# Side-chain replacements in an antibody Fv against a Nudix hydrolase domain-containing protein

The surface this antibody covers on its target, a Nudix hydrolase domain-containing protein, comprises a helix face, nearby strand residues and several loops. It is largely acidic, interspersed with arginines, small hydrophobic side chains and glycines. All structures and binding effects here are computed, and only experiments could confirm them.

Target: MDIRIAAYSVIVDGDRILLAHWNERGRSGWTLPGGGIEPGEDPVDAVVREIAEETGFEAETEELLGLDSKVIPAEERFALRSGPLHALRIVYRARVIGGILTNEVGGSTDEAAWFPLDGIPSHRVDLVDAALSMAGLTRG

Starting Fv: VH: QVQLVQSGAEVKKPGASVKVSCKAFGYNIAFHLIHWVRQAPGQGLEWVGWIFPRSGGTNYAQKFQGRVTMTRDTSISTAYMELSRLRSDDTAVYYCARKSGKYGHLDIWGQGTMVTVSS VL: DIQMTQSPSSVSASVGDRVTIACRASESIDNYLNWYQQRPGKAPQLLIYAASRLASGVPSRFSGSGSGTDFTLTINSLQPEDFATYYCQQDDYGIITFGGGTKLEIK

Antibody residues carry HC (heavy chain) or LC (light chain), and residues without a prefix belong to the target. Numbering is sequential along each chain. Each mutant is built from and compared with the working design, the best so far.

## Mutant 1

HC p.Phe31Arg is predicted to bind far worse. HC Phe31, in CDR-H1, rests against Val48 and Glu58, and the mutant has no reliable bound model. Positive charge probably cannot substitute for the ring's packing, even near a glutamate.

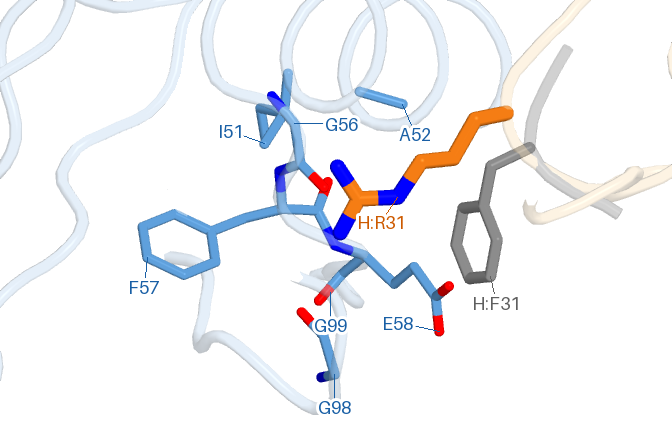
HC p.Phe31Arg overlaid on the earlier pose near Ala52 and Glu58, with the old side chain gray, the new one orange and target residues blue. These views use one predicted model apiece and draw its polar contacts as dashes; the discussion ignores those that don't recur across predictions.

## Mutant 2

With HC p.Leu33Tyr, predicted binding is far worse. The CDR-H1 leucine lies against Arg49 on the helix. The mutant cannot be placed with confidence, so contacts do not explain why tyrosine fares badly in this background.

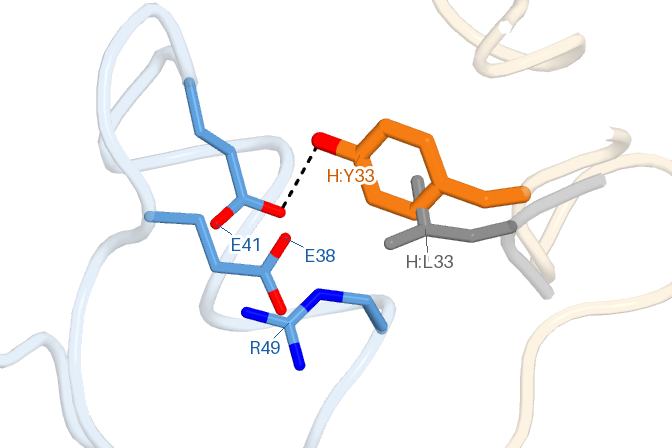
HC p.Leu33Tyr beside Glu38, Glu41 and Arg49.

## Mutant 3

LC p.Tyr93Glu is predicted to bind better and becomes the working design. Either side chain at this CDR-L3 position contacts Pro39, suggesting that a ring is unnecessary there. LC Tyr49 meanwhile loses its hydrogen bond to the Gly106 backbone, and the contacts leave the gain unexplained.

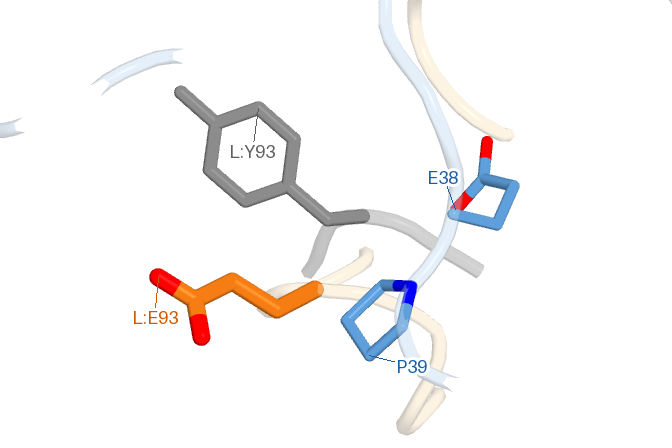
LC p.Tyr93Glu beside Glu38 and Pro39.

## Mutant 4

Combining HC p.Phe31Lys, HC p.His32Lys and LC p.Tyr49Thr makes predicted binding far worse. HC Phe31 and HC His32 together cover Val48, Ala52, Glu53 and Glu58, while framework residue LC Tyr49 meets Gly106. No dependable pose emerges, perhaps because flexible lysines and a short threonine replace those flat surfaces poorly.

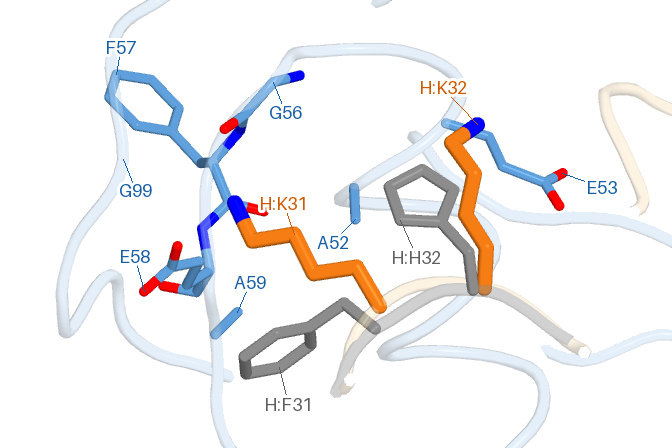
HC p.Phe31Lys and HC p.His32Lys overlaid on the earlier pose near Ala52, Glu53 and Glu58.

## Mutant 5

The mutant carrying HC p.Leu33Gly, HC p.Phe52Arg and LC p.Glu93Gly is predicted to bind far worse, and its placement is uncertain. The glycines remove side chains that contact Arg49 and Pro39. HC Phe52, in CDR-H2, spans Asp45, Val48 and Arg49, so an arginine there might be repelled by the target's own.

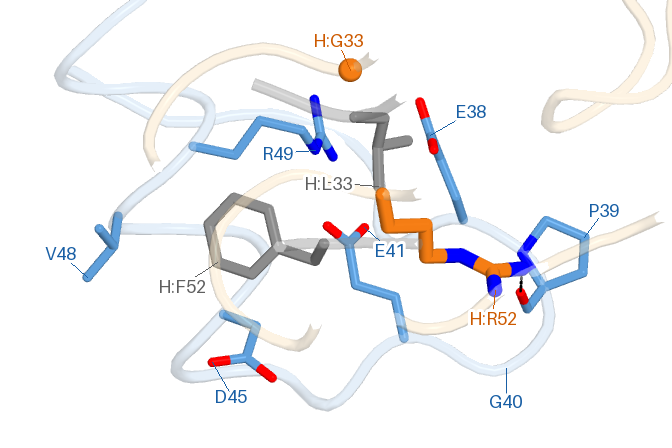
HC p.Phe52Arg and HC p.Leu33Gly near Asp45, Val48 and Arg49.

## Mutant 6

HC p.Phe52Asp, LC p.Tyr49Asn and LC p.Asp91Asn give far worse predicted binding, with no trustworthy pose. Neutralizing LC Asp91 should ease repulsion from Glu38. However, the mutant also gives up rings against the helix and Gly106, and would put a new negative charge near Asp45.

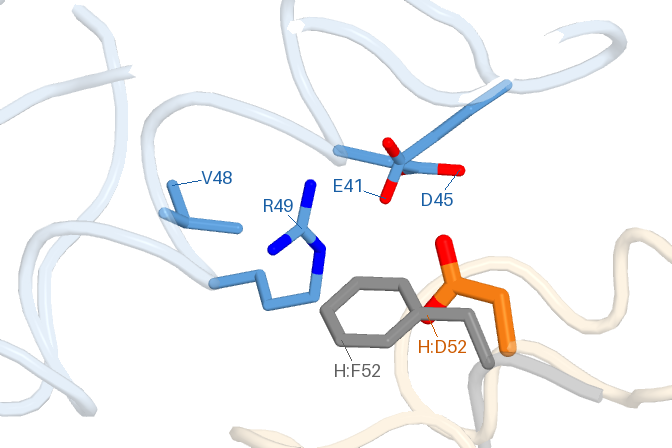
HC p.Phe52Asp overlaid on the earlier pose near Glu41, Asp45 and Arg49.

## Mutant 7

With HC p.Asn28Tyr, HC p.Leu33Asp and HC p.Lys99Arg, the Fv is predicted to bind far worse. In the working design, HC Asn28 hydrogen-bonds to Glu58, HC Leu33 contacts Arg49, and HC Lys99 in CDR-H3 forms salt bridges with Glu38 and Glu53. The new contacts cannot be assigned, though aspartate may suit these acidic surroundings poorly.

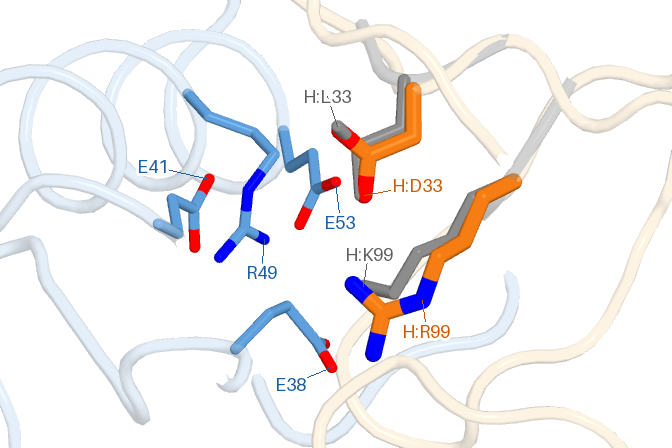
HC p.Lys99Arg and HC p.Leu33Asp overlaid on the earlier pose near Glu38, Arg49 and Glu53.

## Mutant 8

HC p.Phe31Asn is predicted to bind far worse and yields no convincing complex. Small, polar asparagine probably cannot reproduce the ring's coverage of Val48, Ala52 and Glu58. Together with the arginine result, this points to a need for hydrophobic packing here.

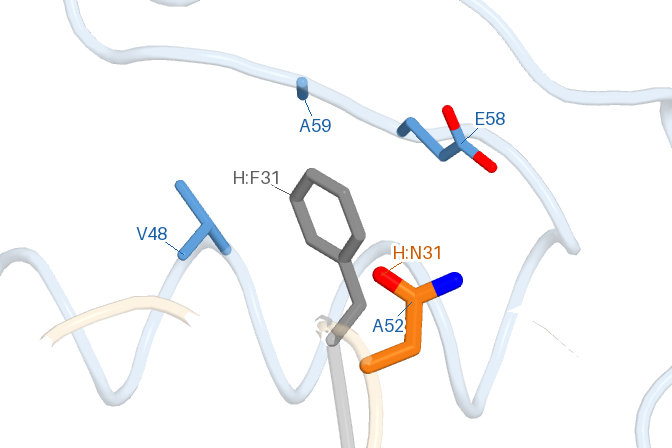
HC p.Phe31Asn overlaid on the earlier pose near Val48, Ala52 and Glu58.

## Mutant 9

For HC p.Phe52Leu, LC p.Tyr49His and LC p.Asp91Thr, the prediction is far worse binding. The original residues face the helix, Gly106 and Glu38, respectively. Leucine keeps hydrophobicity but loses the flat ring, which may matter, although without a reliable pose the cause stays open.

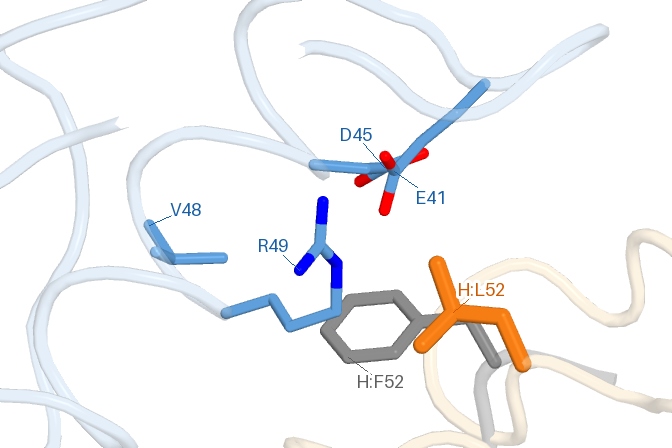
HC p.Phe52Leu near Asp45, Val48 and Arg49.

## Mutant 10

The combination of HC p.Leu33Tyr, HC p.His105Ile and LC p.Ala55His is predicted to bind far better and becomes the working design. HC Tyr33 keeps leucine's contact with Arg49, reaches Glu38 and Glu41, and hydrogen-bonds to Glu41. HC Ile105, in CDR-H3, trades histidine's hydrogen bond to the Gly106 backbone for packing on that residue. LC His55, in CDR-L2, grazes Val105, whereas alanine has no steady contact.

Nearby, HC Arg54 switches its salt bridge from Glu60 to Asp45 and meets Val48, and the HC Gly101 backbone hydrogen-bonds to Glu53. HC Trp50 loses contact with Glu41, and HC Phe52 with Val48. The same tyrosine fares badly alone in mutant 2, so its value apparently depends on the other replacements, possibly including the inherited LC Glu93.

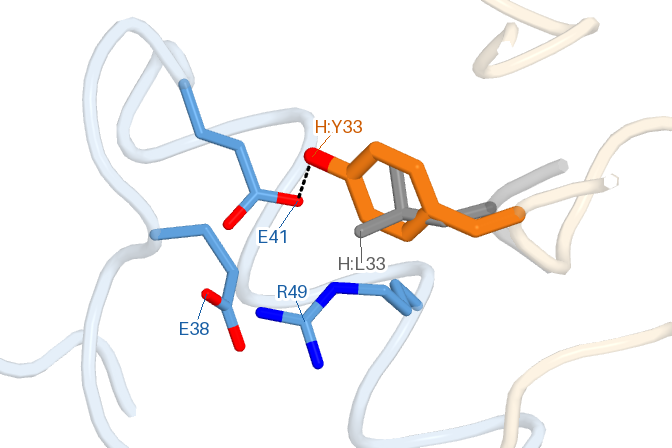
HC p.Leu33Tyr beside Glu38, Glu41 and Arg49.

## Mutant 11

Introducing HC p.Asn28Tyr, HC p.His32Arg and HC p.Ile105His leaves predicted binding far worse and the pose unresolved. The replacements put at risk the hydrogen bond to Glu58, the packing over Ala52 and Glu53, and isoleucine's fit against Gly106. Any of them could be responsible.

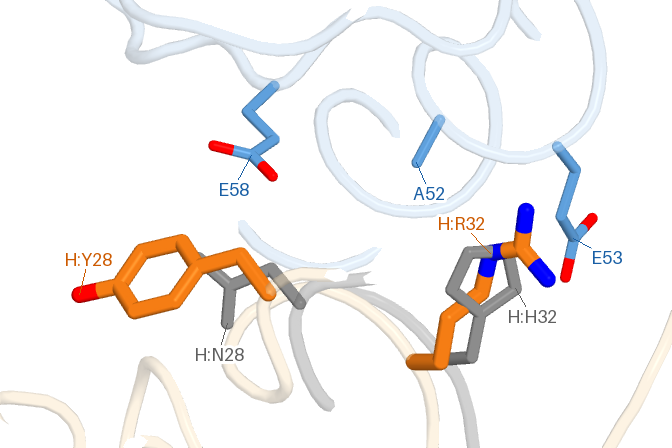
HC p.His32Arg and HC p.Asn28Tyr near Ala52, Glu53 and Glu58.

## Mutant 12

With HC p.His32Phe, HC p.Phe52His and LC p.Tyr49Val, the Fv is predicted to bind better, and all three enter the working design. HC Phe32 covers Ala52 and Glu53 with a less polar ring. HC His52 keeps the Asp45 contact but leaves Arg49 and hydrogen-bonds to Glu41, plausibly a good match for this acidic patch. LC Val49 still reaches Gly106.

HC Arg54 adds packing on Asp45, and LC Arg53 on Gly106, while HC Asn28 and HC Tyr33 lose their hydrogen bonds. No single replacement can take the credit.

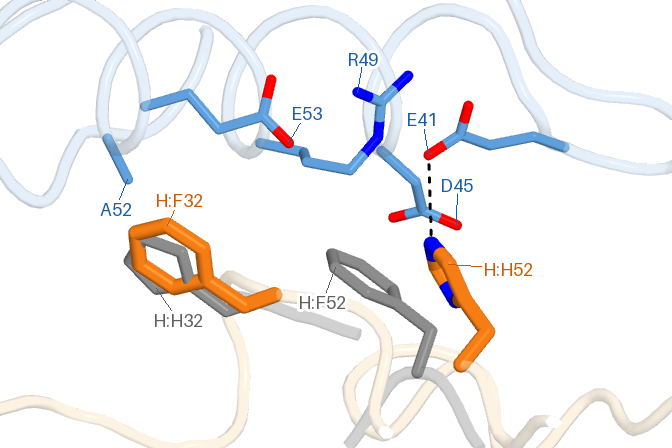
HC p.Phe52His and HC p.His32Phe near Glu41, Asp45, Ala52 and Glu53.

## Mutant 13

HC p.His52Phe, HC p.Tyr103Arg and LC p.Asn31Asp together make predicted binding far worse. HC Phe52 regains Arg49 but gives up the hydrogen bond to Glu41. In CDR-H3, HC Arg103 forms a salt bridge with Glu24, replacing tyrosine's hydrogen bond there and its packing on Gly107. LC Asp31, in CDR-L1, turns a marginal contact with Arg25 into a salt bridge.

Elsewhere, hydrogen bonds appear while packing on Glu24, Glu38 and Asp45 is lost. The added polar contacts seem not to repay the lost fit.

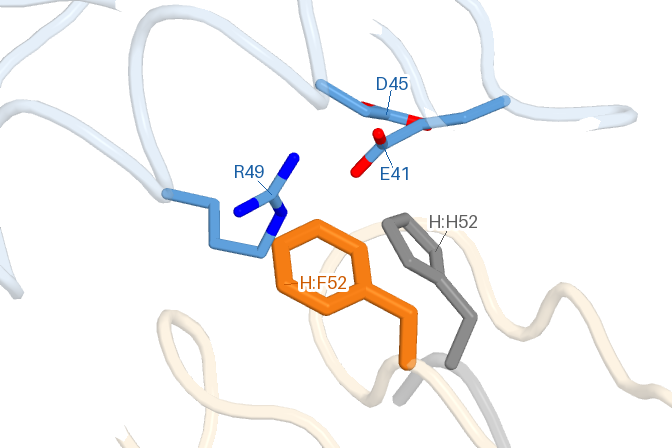
HC p.His52Phe near Glu41, Asp45 and Arg49.

## Mutant 14

The mutant with HC p.Phe31Tyr, HC p.Tyr33Pro and LC p.His55Ala is predicted to bind far worse and has no dependable pose. Proline removes the ring covering Glu38, Glu41 and Arg49 and may distort CDR-H1, while alanine probably falls short of Val105. The effect of the extra hydroxyl at HC position 31 cannot be separated out.

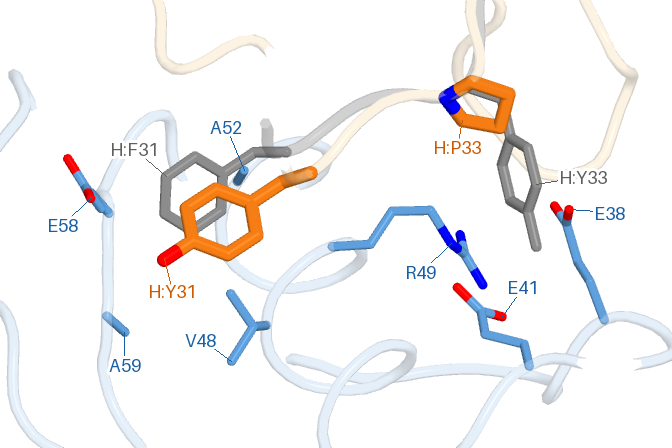
HC p.Phe31Tyr and HC p.Tyr33Pro near Glu41, Val48, Arg49 and Glu58.

## Mutant 15

After HC p.Phe32His, HC p.Lys99Glu and LC p.His55Val, predicted binding is far worse and the bound geometry uncertain. HC Lys99 only brushes Glu38 and Glu53 in the working design, but a glutamate there would likely be repelled by both. Packing on Ala52, Glu53 and Val105 may also suffer from the other replacements.

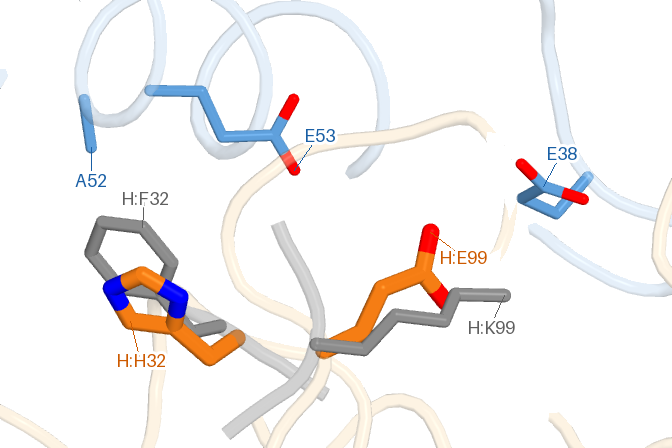
HC p.Phe32His and HC p.Lys99Glu near Glu38, Ala52 and Glu53.

## Mutant 16

An Fv bearing HC p.Phe32Tyr, HC p.Ser100Ala and HC p.Tyr103Arg is predicted to bind far worse. It adds a hydroxyl near Ala52, removes one from a residue skimming Glu53, and loses the tyrosine linking Glu24 and Gly107. No credible complex is available to distinguish these effects.

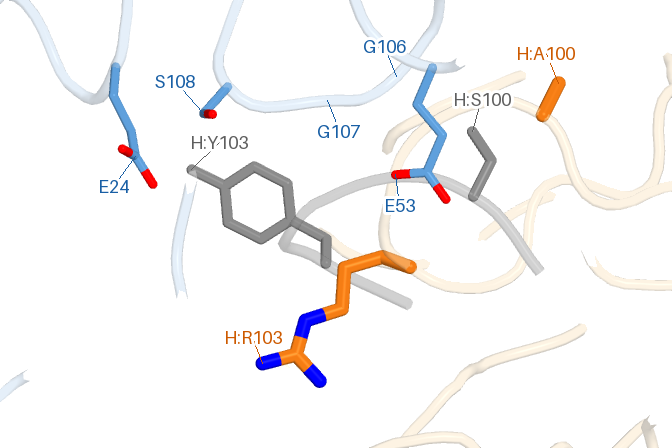
HC p.Tyr103Arg and HC p.Ser100Ala near Glu24, Glu53 and Gly107.

## Mutant 17

HC p.Ser100Gly, HC p.Tyr103Ala and LC p.Arg53Asp lead to far worse predicted binding. HC Gly100 still skims Glu53, but HC Ala103 loses Glu24 and Gly107, and LC Asp53 loses arginine's contacts with Gly106 and the Gly107 backbone. HC Gly101 also loses its hydrogen bond. Releasing the glycine loop probably contributes, despite a restored salt bridge from HC Lys99 to Glu38.

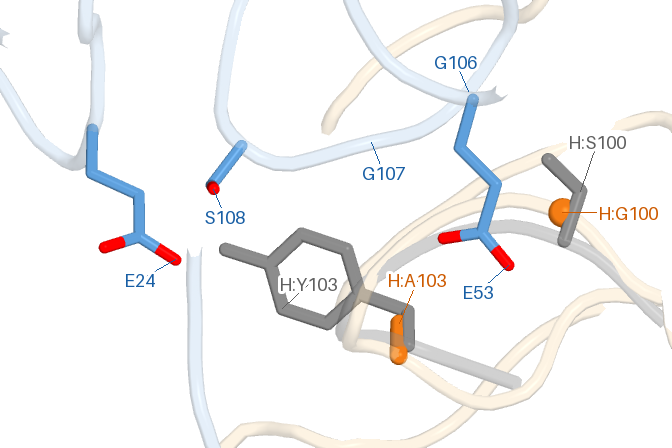
HC p.Tyr103Ala and HC p.Ser100Gly near Glu24, Glu53 and Gly107.

## What this target wants from a binder

Mutant 12 is the best overall and is predicted to bind far better than the start, with a confidently modelled interface. It carries HC p.His32Phe, HC p.Leu33Tyr, HC p.Phe52His, HC p.His105Ile, LC p.Tyr49Val, LC p.Ala55His and LC p.Tyr93Glu.

Final Fv: VH: QVQLVQSGAEVKKPGASVKVSCKAFGYNIAFFYIHWVRQAPGQGLEWVGWIHPRSGGTNYAQKFQGRVTMTRDTSISTAYMELSRLRSDDTAVYYCARKSGKYGILDIWGQGTMVTVSS VL: DIQMTQSPSSVSASVGDRVTIACRASESIDNYLNWYQQRPGKAPQLLIVAASRLHSGVPSRFSGSGSGTDFTLTINSLQPEDFATYYCQQDDEGIITFGGGTKLEIK

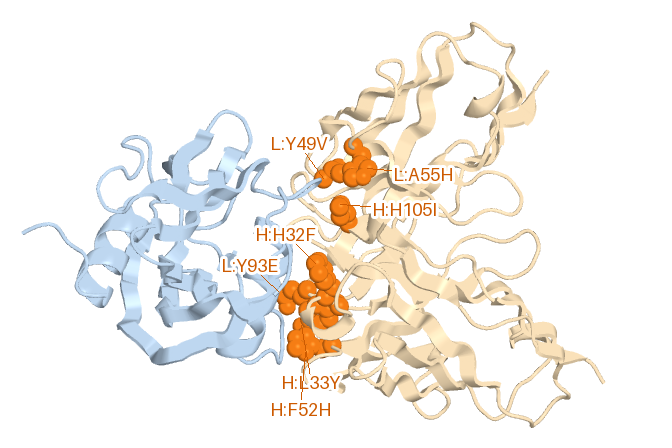
The whole final complex, with the target pale blue, the binder pale orange and side chains that differ from the start as orange spheres.

Along the helix, the predictions favor rings. HC Phe31 has the clearest support, from single replacements. HC Phe32, HC Tyr33 and the hydrogen-bonding HC His52 are favored within combinations, with HC Arg54 supplying a positive partner for Asp45.

At the loops, they favor HC Tyr103 spanning Glu24 and Gly107, aliphatic HC Ile105 and LC Val49 against Gly106, LC His55 against Val105, and LC Glu93 beside Pro39. LC Arg53 holds the Gly107 backbone, while HC Lys102 and LC Asp30 complement Glu24 and Arg25.

They disfavor arginine or asparagine at HC position 31. Less certainly, since these changes come in groups, they disfavor acids at HC positions 33, 52 and 99, removal of HC Tyr103, and trading close packing for extra salt bridges.